User: The target is an ArsR regulatory protein from Clostridia.

Target sequence: MGNDIFALQAGILKALGHPTRIRIVEQLRGGERCVCEIMADIGLEQSNTSQHLAVLKRAGVLGSRKDGMRVMYWVRRPEVFGMMDILREMLTRQAREQLRLLGRE

Starting antibody Fv: VH: EVQLVESGGGLVQPGGSLRLSCAASGFTSNENYAHWVRQAPGKGLEWVASIFVGSGWTSYADSVKGRFTISADTSKNTAYLQMNSLRAEDTAVYYCARTPDPNDPSYLAKYAMVYWGQGTLVTVSS VL: DIQMTQSPSSLSASVGDRVTITCRASQSIYHGLAWYQQKPGKAPKLLIYSASRLQSGVPSRFSGSRSGTDFTLTISSLQPEDFATYYCQQYSYGPYTFGQGTKVEIK

In silico complex, binder last:
Amino acid sequence: MGNDIFALQAGILKALGHPTRIRIVEQLRGGERCVCEIMADIGLEQSNTSQHLAVLKRAGVLGSRKDGMRVMYWVRRPEVFGMMDILREMLTRQAREQLRLLGRE
Amino acid sequence: EVQLVESGGGLVQPGGSLRLSCAASGFTSNENYAHWVRQAPGKGLEWVASIFVGSGWTSYADSVKGRFTISADTSKNTAYLQMNSLRAEDTAVYYCARTPDPNDPSYLAKYAMVYWGQGTLVTVSS
Amino acid sequence: DIQMTQSPSSLSASVGDRVTITCRASQSIYHGLAWYQQKPGKAPKLLIYSASRLQSGVPSRFSGSRSGTDFTLTISSLQPEDFATYYCQQYSYGPYTFGQGTKVEIK
């Protein structure tokens, strides 16, 4: 019973449930990037960035490989991009309805 | 070696239907995208639809939503585009394109359209 | 939808020239941009992925760069076989839009 589907689903959702980790995933839509490129775009220290990457990798959201002295990361499960797209659409609809109710269109 | 062969194009009247096929060989997993990209005569490239073969997750251009359906049959390594309620502006060469799978030496390109078929012509006219 | 504004629409150049083609995204797409080459009657061919990564088998005279939402394809020394139409395409967010294309012609 170590393969409870609800626990597996929760593991992925917990890994994605942080603004920094969502930003990391979004940066990877174009393919793999190294830690240094990810750090530069988020503006965090290397140790903090590496902790977030480890959470995402352990949850199976990211893959990694060595490329010389660099570690490259990418999204292993492109369905994660689809999840982010659905959330973005949902939030956009909510914002439009708010503006319509306030008379701003 | 990855090869893509489109089929099913032809002449059809407005309001008609066609089903395009893209037979693929050389893939070793379902962890990649299939795309349809069209090009009207003398015009640029237009993305039409995508499916992630492994999960069946789909997306469509606004111009074809509700009329076109992309699907894949993993047992036949074939992607399909069902085109209904065809219009004159759907006239184009339709290309099948695929992203590499994880076992492909080209997997560094992950989400880009590395593999292309030669296209199949769809003409919609009365 | 993300618009990809490609410029110029056409250009004339001589063999050996440095050619630069640009593409602007209407919003951030990070590095999810590819460049394709298409010759008449042929399917497109991938040149550059992830904004700046050279596809296997593509000559090193091709390069790509990104500055924010501005993307550039450069051919450092144009060859006879490079006369073609070039397209940028974003693949970060659906719909995965193409630019209008740039036709590169012999002078």
């Amino acid at each position: 019973m170590g393969n409870d589907i609800f626990a597996l689903q929760a593991g992925i959702l917990k890994a994605l449930g942080h603004p920094t980790r969502i930003r990391i995933v979004e940066q990877l839509r174009g393919g793999e990037r190294c830690v240094c490129e990810i750090m530069a775009d988020i503006g965090l220290e290397q140790s903090n960035t590496s902790q977030h990457l480890a959470v995402l990798k352990r949850a199976g959201v990211l893959g990694s490989r060595k490329d010389g002295m660099r570690v490259m990361y990418w999204v292993r499960r492109p369905e994660v991009f689809g999840m982010m797209d659905i959330l973005r659409e949902m939030l956009t609809r909510q914002a439009r309805e708010q503006l319509r109710l306030l008379g701003r269109e | 070696e990855v090869q893509l062969v489109e089929s099913g194009g032809g002449l059809v009247q407005p309001g008609g239907s066609l089903r395009l096929s893209c037979a693929a060989s050389g893939f070793t997993s379902n962890e990649n995208y299939a795309h349809w990209v069209r090009q009207a005569p003398g015009k640029g490239l237009e993305w039409v639809a995508s499916i992630f073969v492994g999960s069946g997750w789909t997306s469509y251009a606004d111009s074809v939503k509700g009329r076109f359906t992309i699907s894949a049959d993993t047992s036949k390594n074939t992607a399909y585009l069902q085109m209904n309620s065809l219009r004159a502006e759907d006239t184009a060469v339709y290309y099948c394109a695929r992203t590499p799978d994880p076992n492909d030496p080209s997997y560094l390109a992950k989400y880009a359209m590395v593999y292309w078929g030669q296209g199949t012509l769809v003409t919609v006219s009365s | 939808d993300i618009q990809m504004t490609q410029s110029p629409s056409s250009l004339s150049a001589s063999v050996g020239d440095r050619v630069t083609i640009t593409c602007r995204a209407s919003q951030s797409i990070y590095h999810g941009l590819a460049w394709y080459q298409q010759k008449p009657g042929k399917a497109p061919k991938l040149l550059i992925y992830s904004a700046s990564r050279l596809q296997s088998g593509v000559p090193s005279r091709f390069s790509g760069s990104r500055s924010g939402t501005d993307f550039t394809l450069t051919i450092s020394s144009l060859q006879p076989e490079d006369f073609a139409t070039y397209y940028c395409q974003q693949y970060s967010y659906g719909p995965y839009t193409f630019g209008q294309g740039t036709k590169v012609e012999i002078k």

Advisor: All structures and outcomes here come from computation, and none from experiment.

User: Numbering sequentially along each chain, what happens on swapping VH phenylalanine 52 to asparagine?

Advisor: Phe52, in CDR-H2, rests against the target's Pro78 and Glu79. The swap is predicted to diminish binding sharply. The mutant cannot be placed reliably on the target, perhaps because a small polar amide cannot cover the proline as a ring does. The starting design remains the reference, the best so far.

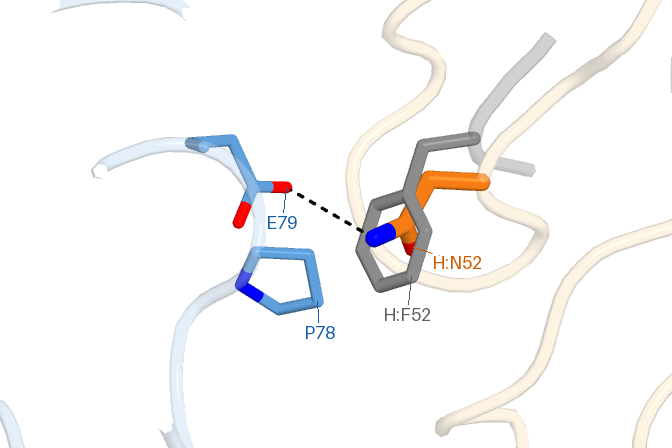
VH phenylalanine 52 to asparagine, with the old side chain gray, the new one orange, and target Pro78 and Glu79 blue. The close-ups each come from a single predicted structure, whose polar contacts are dashed; the text follows the consensus of the predictions, so the two can differ.

User: What about VL tyrosine 93 to aspartate?

Advisor: This CDR-L3 tyrosine hydrogen-bonds to target Glu26 and lies against Arg29 and Arg88. Predicted affinity is far lower. No dependable pose emerges, but aspartate would remove the ring and bring negative charge near Glu26.

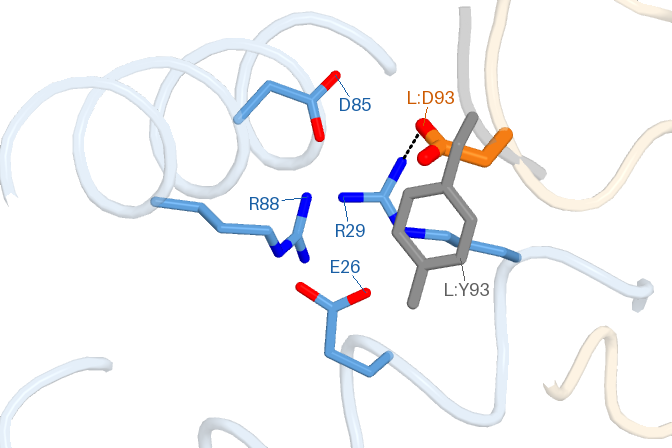
VL tyrosine 93 to aspartate, with target Glu26, Arg29, Asp85 and Arg88.

User: And three VL swaps together: tyrosine 30 to proline, serine 92 to aspartate and tyrosine 93 to tryptophan?

Advisor: Tyr30, in CDR-L1, touches target Glu26 and Gln27. Ser92 meets target Arg29, and Tyr93 has the contacts just described. This mutant is much less likely to bind, by the model. With three changes and no trustworthy structure, the cause cannot be isolated.

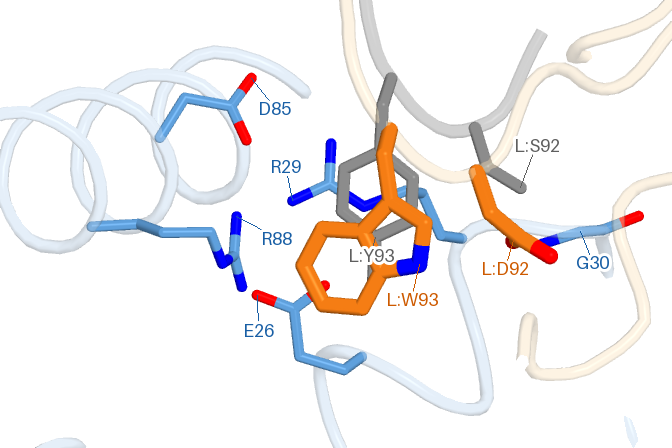
VL serine 92 to aspartate and tyrosine 93 to tryptophan, near target Glu26, Arg29 and Arg88.

User: How does VH tyrosine 111 to glutamate fare?

Advisor: Tyr111, in CDR-H3, sits among target Arg29, Gly31 and Phe81 and hydrogen-bonds to the backbone of Val75. The swap is predicted to be very harmful, and the binding geometry becomes uncertain. A charged carboxylate probably suits this partly nonpolar site poorly.

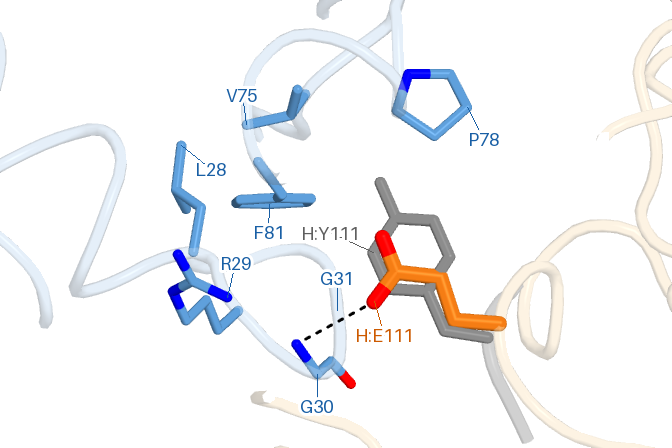
VH tyrosine 111 to glutamate, with target Arg29, Gly31, Val75 and Phe81.

User: What does VL serine 92 to leucine do?

Advisor: Ser92, in CDR-L3, lies against target Arg29 and hydrogen-bonds to it through its own backbone. Predicted affinity is much lower, with no reliable pose. Leucine has the same backbone groups, so the likely trouble is its bulk.

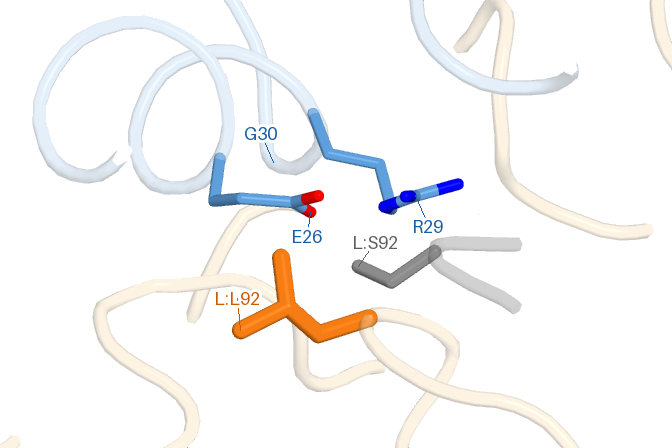
VL serine 92 to leucine, beside target Glu26, Arg29 and Gly30.

User: And VH tryptophan 57 to phenylalanine?

Advisor: Trp57, in CDR-H2, leans on target Gly82 and Ile86. The swap is predicted to be harmless but brings no gain, so the reference keeps tryptophan. Phenylalanine still reaches Gly82, which suggests that a smaller ring can do the job.

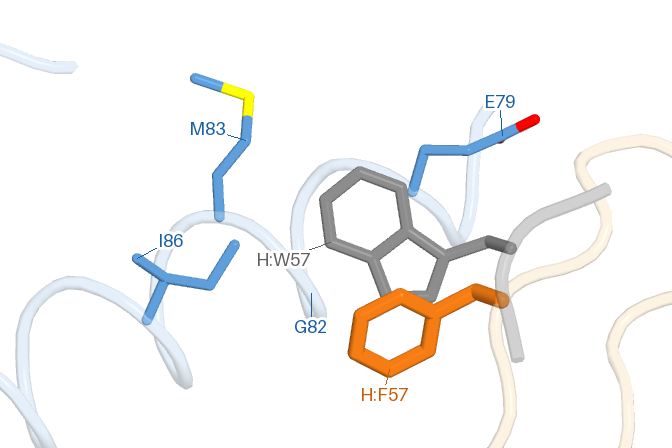
VH tryptophan 57 to phenylalanine, with target Glu79, Gly82, Met83 and Ile86.

User: What about VH leucine 108 to lysine and lysine 110 to aspartate, plus VL glycine 32 to tyrosine?

Advisor: In CDR-H3, Leu108 grazes target Glu32 and Arg65, while Lys110 forms a salt bridge with Glu32 and touches Trp74. VL Gly32 only brushes target Gly30. The combination is predicted to diminish binding greatly and gives no credible pose. Aspartate might repel Glu32, or tyrosine might not fit where glycine does, but neither is tested alone.

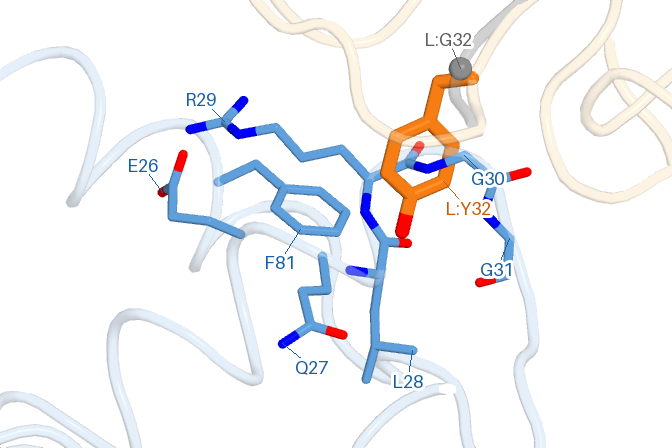
VL glycine 32 to tyrosine, with the mutant laid onto the earlier design's pose near target Arg29, Gly30 and Gly31.

User: What happens with VL tyrosine 30 to lysine?

Advisor: The tyrosine lies against Glu26 and Gln27 on a target helix. This swap is predicted to boost binding, and the mutant becomes the reference. Lysine touches only Glu26. Its positive charge plausibly suits that acidic neighbor, although no salt bridge appears.

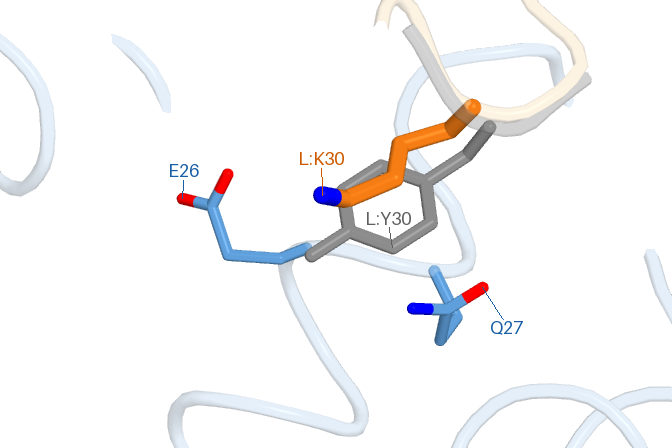
VL tyrosine 30 to lysine, beside target Glu26 and Gln27.

User: And VH tyrosine 111 to valine?

Advisor: Tyr111 still contacts target Arg29, Gly31, Phe81 and the Val75 backbone. Predicted affinity is lower than for the new reference. Valine makes no lasting contact, and packing is also lost between VH Ser55 and target Glu79 and between VH Lys110 and target Gly31. A nonpolar side chain seems insufficient without tyrosine's reach and hydroxyl.

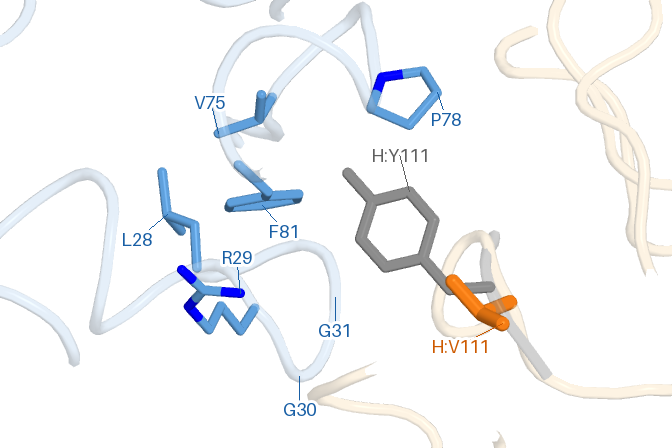
VH tyrosine 111 to valine, with target Arg29, Gly31, Val75 and Phe81.

User: How about VH lysine 110 to valine and tyrosine 111 to tryptophan, with VL histidine 31 to arginine?

Advisor: Lys110 pairs with target Glu32 and touches Gly31 and Trp74, Tyr111 occupies its site by Phe81, and His31, in CDR-L1, rests on target Arg33. By the model, the mutant is far less likely to bind. Valine only skims Gly31, tryptophan finds no stable contact, and arginine lies against the similarly charged Arg33. Any of these could contribute.

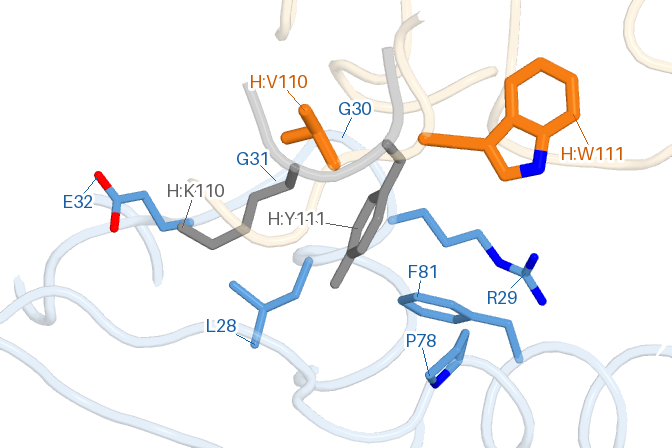
VH lysine 110 to valine and tyrosine 111 to tryptophan, near target Gly31, Glu32 and Phe81.

User: What of VH tryptophan 57 to histidine, with VL lysine 30 to glutamate and serine 50 to threonine?

Advisor: Trp57 touches target Gly82, Lys30 touches Glu26, and Ser50, in CDR-L2, hydrogen-bonds to the target's Gly30 backbone. The set is predicted to be harmful. Histidine holds no contact, glutamate shifts to Gln27, and VH Ser55 loses its hydrogen bond to Glu79, while threonine keeps the Gly30 bond and adds packing. Lost aromatic contact or repulsion from Glu26 could be responsible.

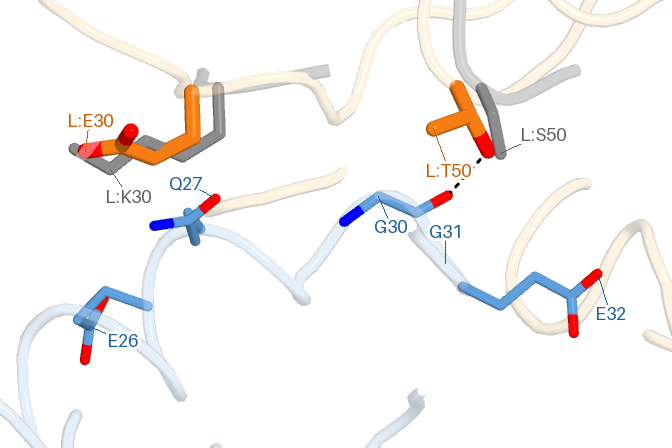
VL serine 50 to threonine and lysine 30 to glutamate, with target Glu26, Gln27 and Gly30.

User: And VL histidine 31 to tyrosine?

Advisor: The histidine sits against target Arg33. Predicted affinity is lower, so histidine stays. Tyrosine keeps that packing and even adds a hydrogen bond to Arg33, so the contacts do not explain the result.

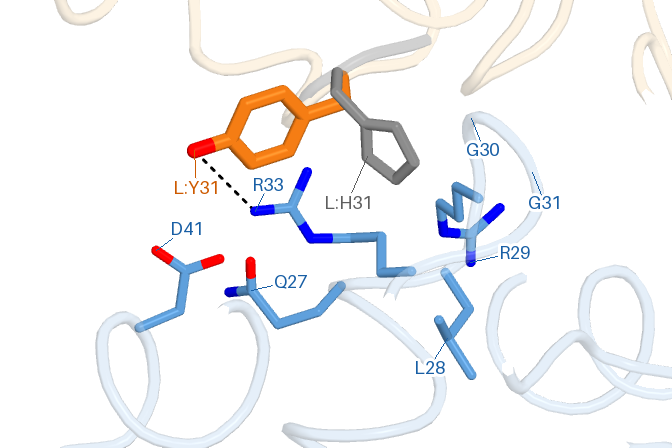
VL histidine 31 to tyrosine, near target Gln27, Arg33 and Asp41.

User: What does VH proline 102 to valine do?

Advisor: Pro102, in CDR-H3, has no consistent contact with the target. The mutant is more likely to bind, by the model, and becomes the reference. Val102 rests on target Pro78, and its backbone hydrogen-bonds to Trp74. Neighboring VH Asn103 now hydrogen-bonds to Trp74 and the Arg76 backbone, and lies against Arg76. Removing proline's ring probably lets the loop settle along this stretch of the target. That apparently outweighs losing the VH Ser55 hydrogen bond to Glu79 and the VH Lys110 salt bridge to Glu32.

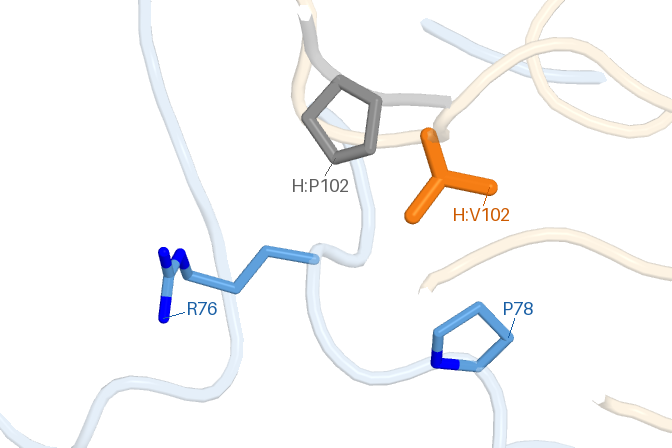
VH proline 102 to valine, with the old binder laid onto the new pose beside target Arg76 and Pro78.

User: What about three VH swaps: glutamate 31 to aspartate, tyrosine 33 to phenylalanine and tyrosine 107 to glutamine?

Advisor: In CDR-H1, Glu31 grazes target Arg77 and Tyr33 rests on Pro78. Tyr107, in CDR-H3, has no regular partner. Together the swaps are predicted to be helpful, and all three enter the reference. Phe33 keeps the Pro78 contact, while Asp31 and Gln107 make no persistent contacts. VH Ser55 regains its bond to target Glu79, and VH Trp57 gains contact with Pro78 and Glu79. CDR-H2 may be seated better, but no single swap can take the credit.

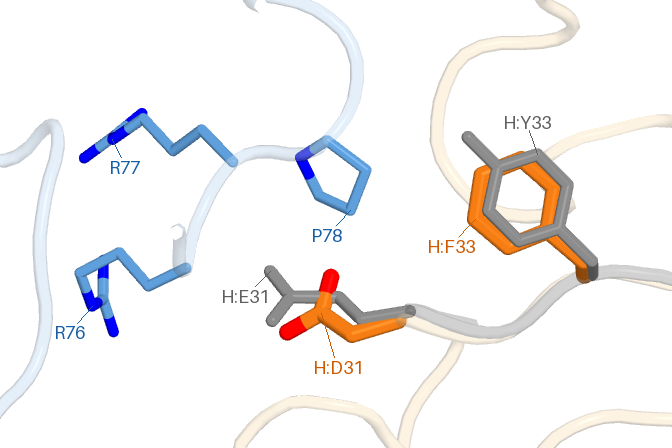
VH tyrosine 33 to phenylalanine and glutamate 31 to aspartate, with target Arg76, Arg77 and Pro78.

User: And VH phenylalanine 52 to glycine and serine 55 to alanine, with VL tyrosine 91 to leucine?

Advisor: Phe52 covers target Pro78 and Glu79, and Ser55 hydrogen-bonds to Glu79. Tyr91, in CDR-L3, lies on target Gly30 and bonds to its backbone. Predicted affinity is far lower. Glycine loses contact, alanine touches Glu79 without the bond, and leucine merely brushes Arg29. VH Trp57 also leaves Pro78 and Phe81, though VH Val102 gains Arg76. Losing two rings and two hydrogen bonds together is the likely cost.

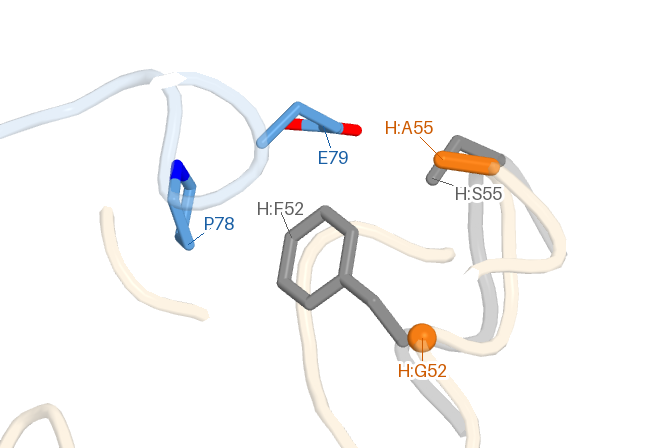
VH serine 55 to alanine and phenylalanine 52 to glycine, beside target Pro78 and Glu79.

User: How does VH lysine 110 to histidine fare?

Advisor: In this reference, Lys110 touches target Gly31 and Trp74 without a salt bridge. Predicted affinity is about the same, and lysine stays. Histidine lies against Glu32 and Trp74, VH Val102 gains contact with Arg76, and VL Arg53 forms a salt bridge with Glu32. A full positive charge at position 110 seems dispensable here.

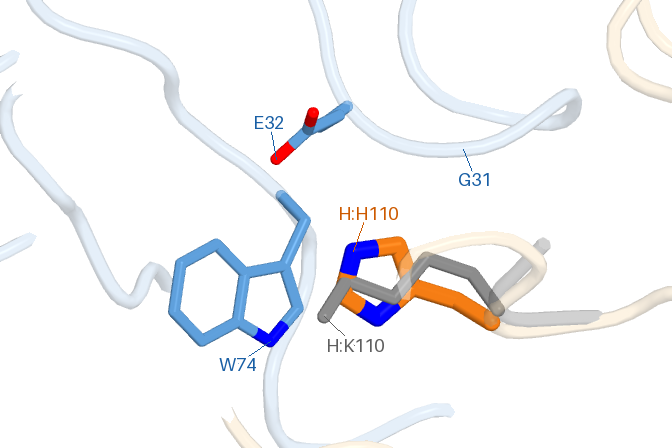
VH lysine 110 to histidine, with target Gly31, Glu32 and Trp74.

User: What about VH phenylalanine 33 to valine and lysine 110 to isoleucine, with VL tyrosine 91 to arginine?

Advisor: On the target, Phe33 meets Pro78, Lys110 meets Gly31 and Trp74, and Tyr91 holds Gly30. These swaps are predicted to diminish binding strongly. Valine loses Pro78, isoleucine keeps only Trp74, and arginine scarcely reaches Arg29. VH Trp57 loses Pro78, Glu79 and Phe81, while VH Val102 picks up Arg76. The missing rings are again plausible causes, though their effects cannot be separated.

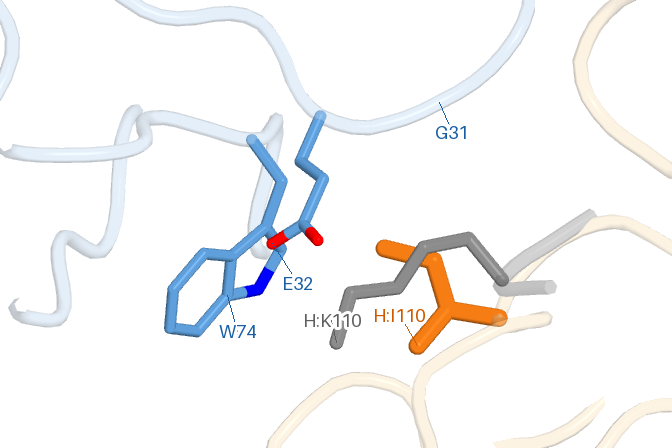
VH lysine 110 to isoleucine, with target Gly31, Glu32 and Trp74.

User: And VL arginine 53 to threonine?

Advisor: Arg53, in CDR-L2, makes only glancing contact with target Glu32. The swap is predicted to be harmless, with no real gain, and is not kept. Threonine has no firm contact, suggesting that this position contributes little.

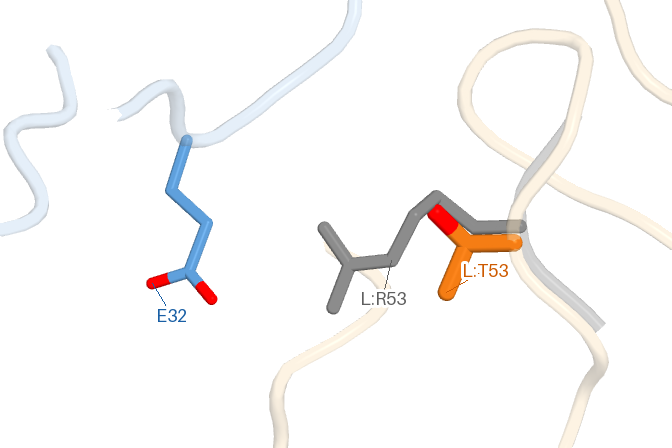
VL arginine 53 to threonine, near target Glu32.

User: Which design is best overall, and what does this target want?

Advisor: The best carries VL tyrosine 30 to lysine and four VH swaps: glutamate 31 to aspartate, tyrosine 33 to phenylalanine, proline 102 to valine and tyrosine 107 to glutamine. Its predicted affinity is far higher than the starting design's, and its interface is modelled with confidence.

Final sequence: VH: EVQLVESGGGLVQPGGSLRLSCAASGFTSNDNFAHWVRQAPGKGLEWVASIFVGSGWTSYADSVKGRFTISADTSKNTAYLQMNSLRAEDTAVYYCARTPDVNDPSQLAKYAMVYWGQGTLVTVSS VL: DIQMTQSPSSLSASVGDRVTITCRASQSIKHGLAWYQQKPGKAPKLLIYSASRLQSGVPSRFSGSRSGTDFTLTISSLQPEDFATYYCQQYSYGPYTFGQGTKVEIK

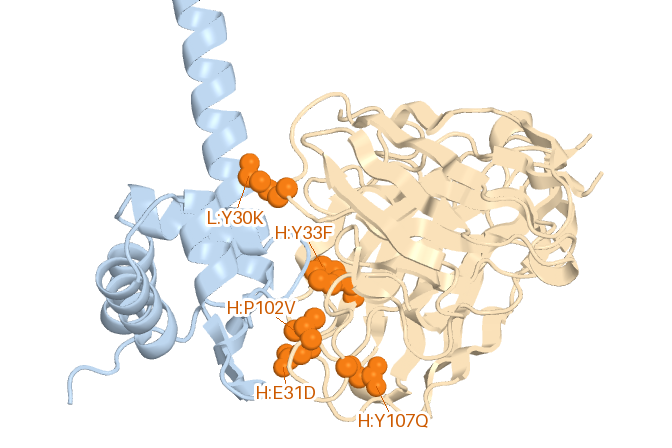
The whole final complex, with the target pale blue, the binder pale orange and side chains that differ from the start as orange spheres.

The predictions favor aromatic rings on two target patches. Around the loop from Arg29 to Gly31, they favor tyrosines at VH 111, VL 91 and VL 93, each combining packing with a hydrogen bond, and a small residue at VL 92. Along the helix from Pro78 to Gly82, they favor phenylalanines at VH 33 and 52, tryptophan or phenylalanine at VH 57, and a serine at VH 55 bonding to Glu79. The evidence for VH 33, VH 55 and VL 91 comes only from combined swaps.

They also favor valine over proline at VH 102, with CDR-H3 hydrogen-bonding to target Trp74 and Arg76, as well as lysine at VL 30 beside Glu26 and histidine at VL 31 against Arg33. VH 110 tolerates histidine, and VL 53 tolerates threonine. They argue against trading the central rings for small or acidic side chains, adding bulk at VL 92 and, more tentatively, placing like charges beside target Glu26, Glu32 or Arg33.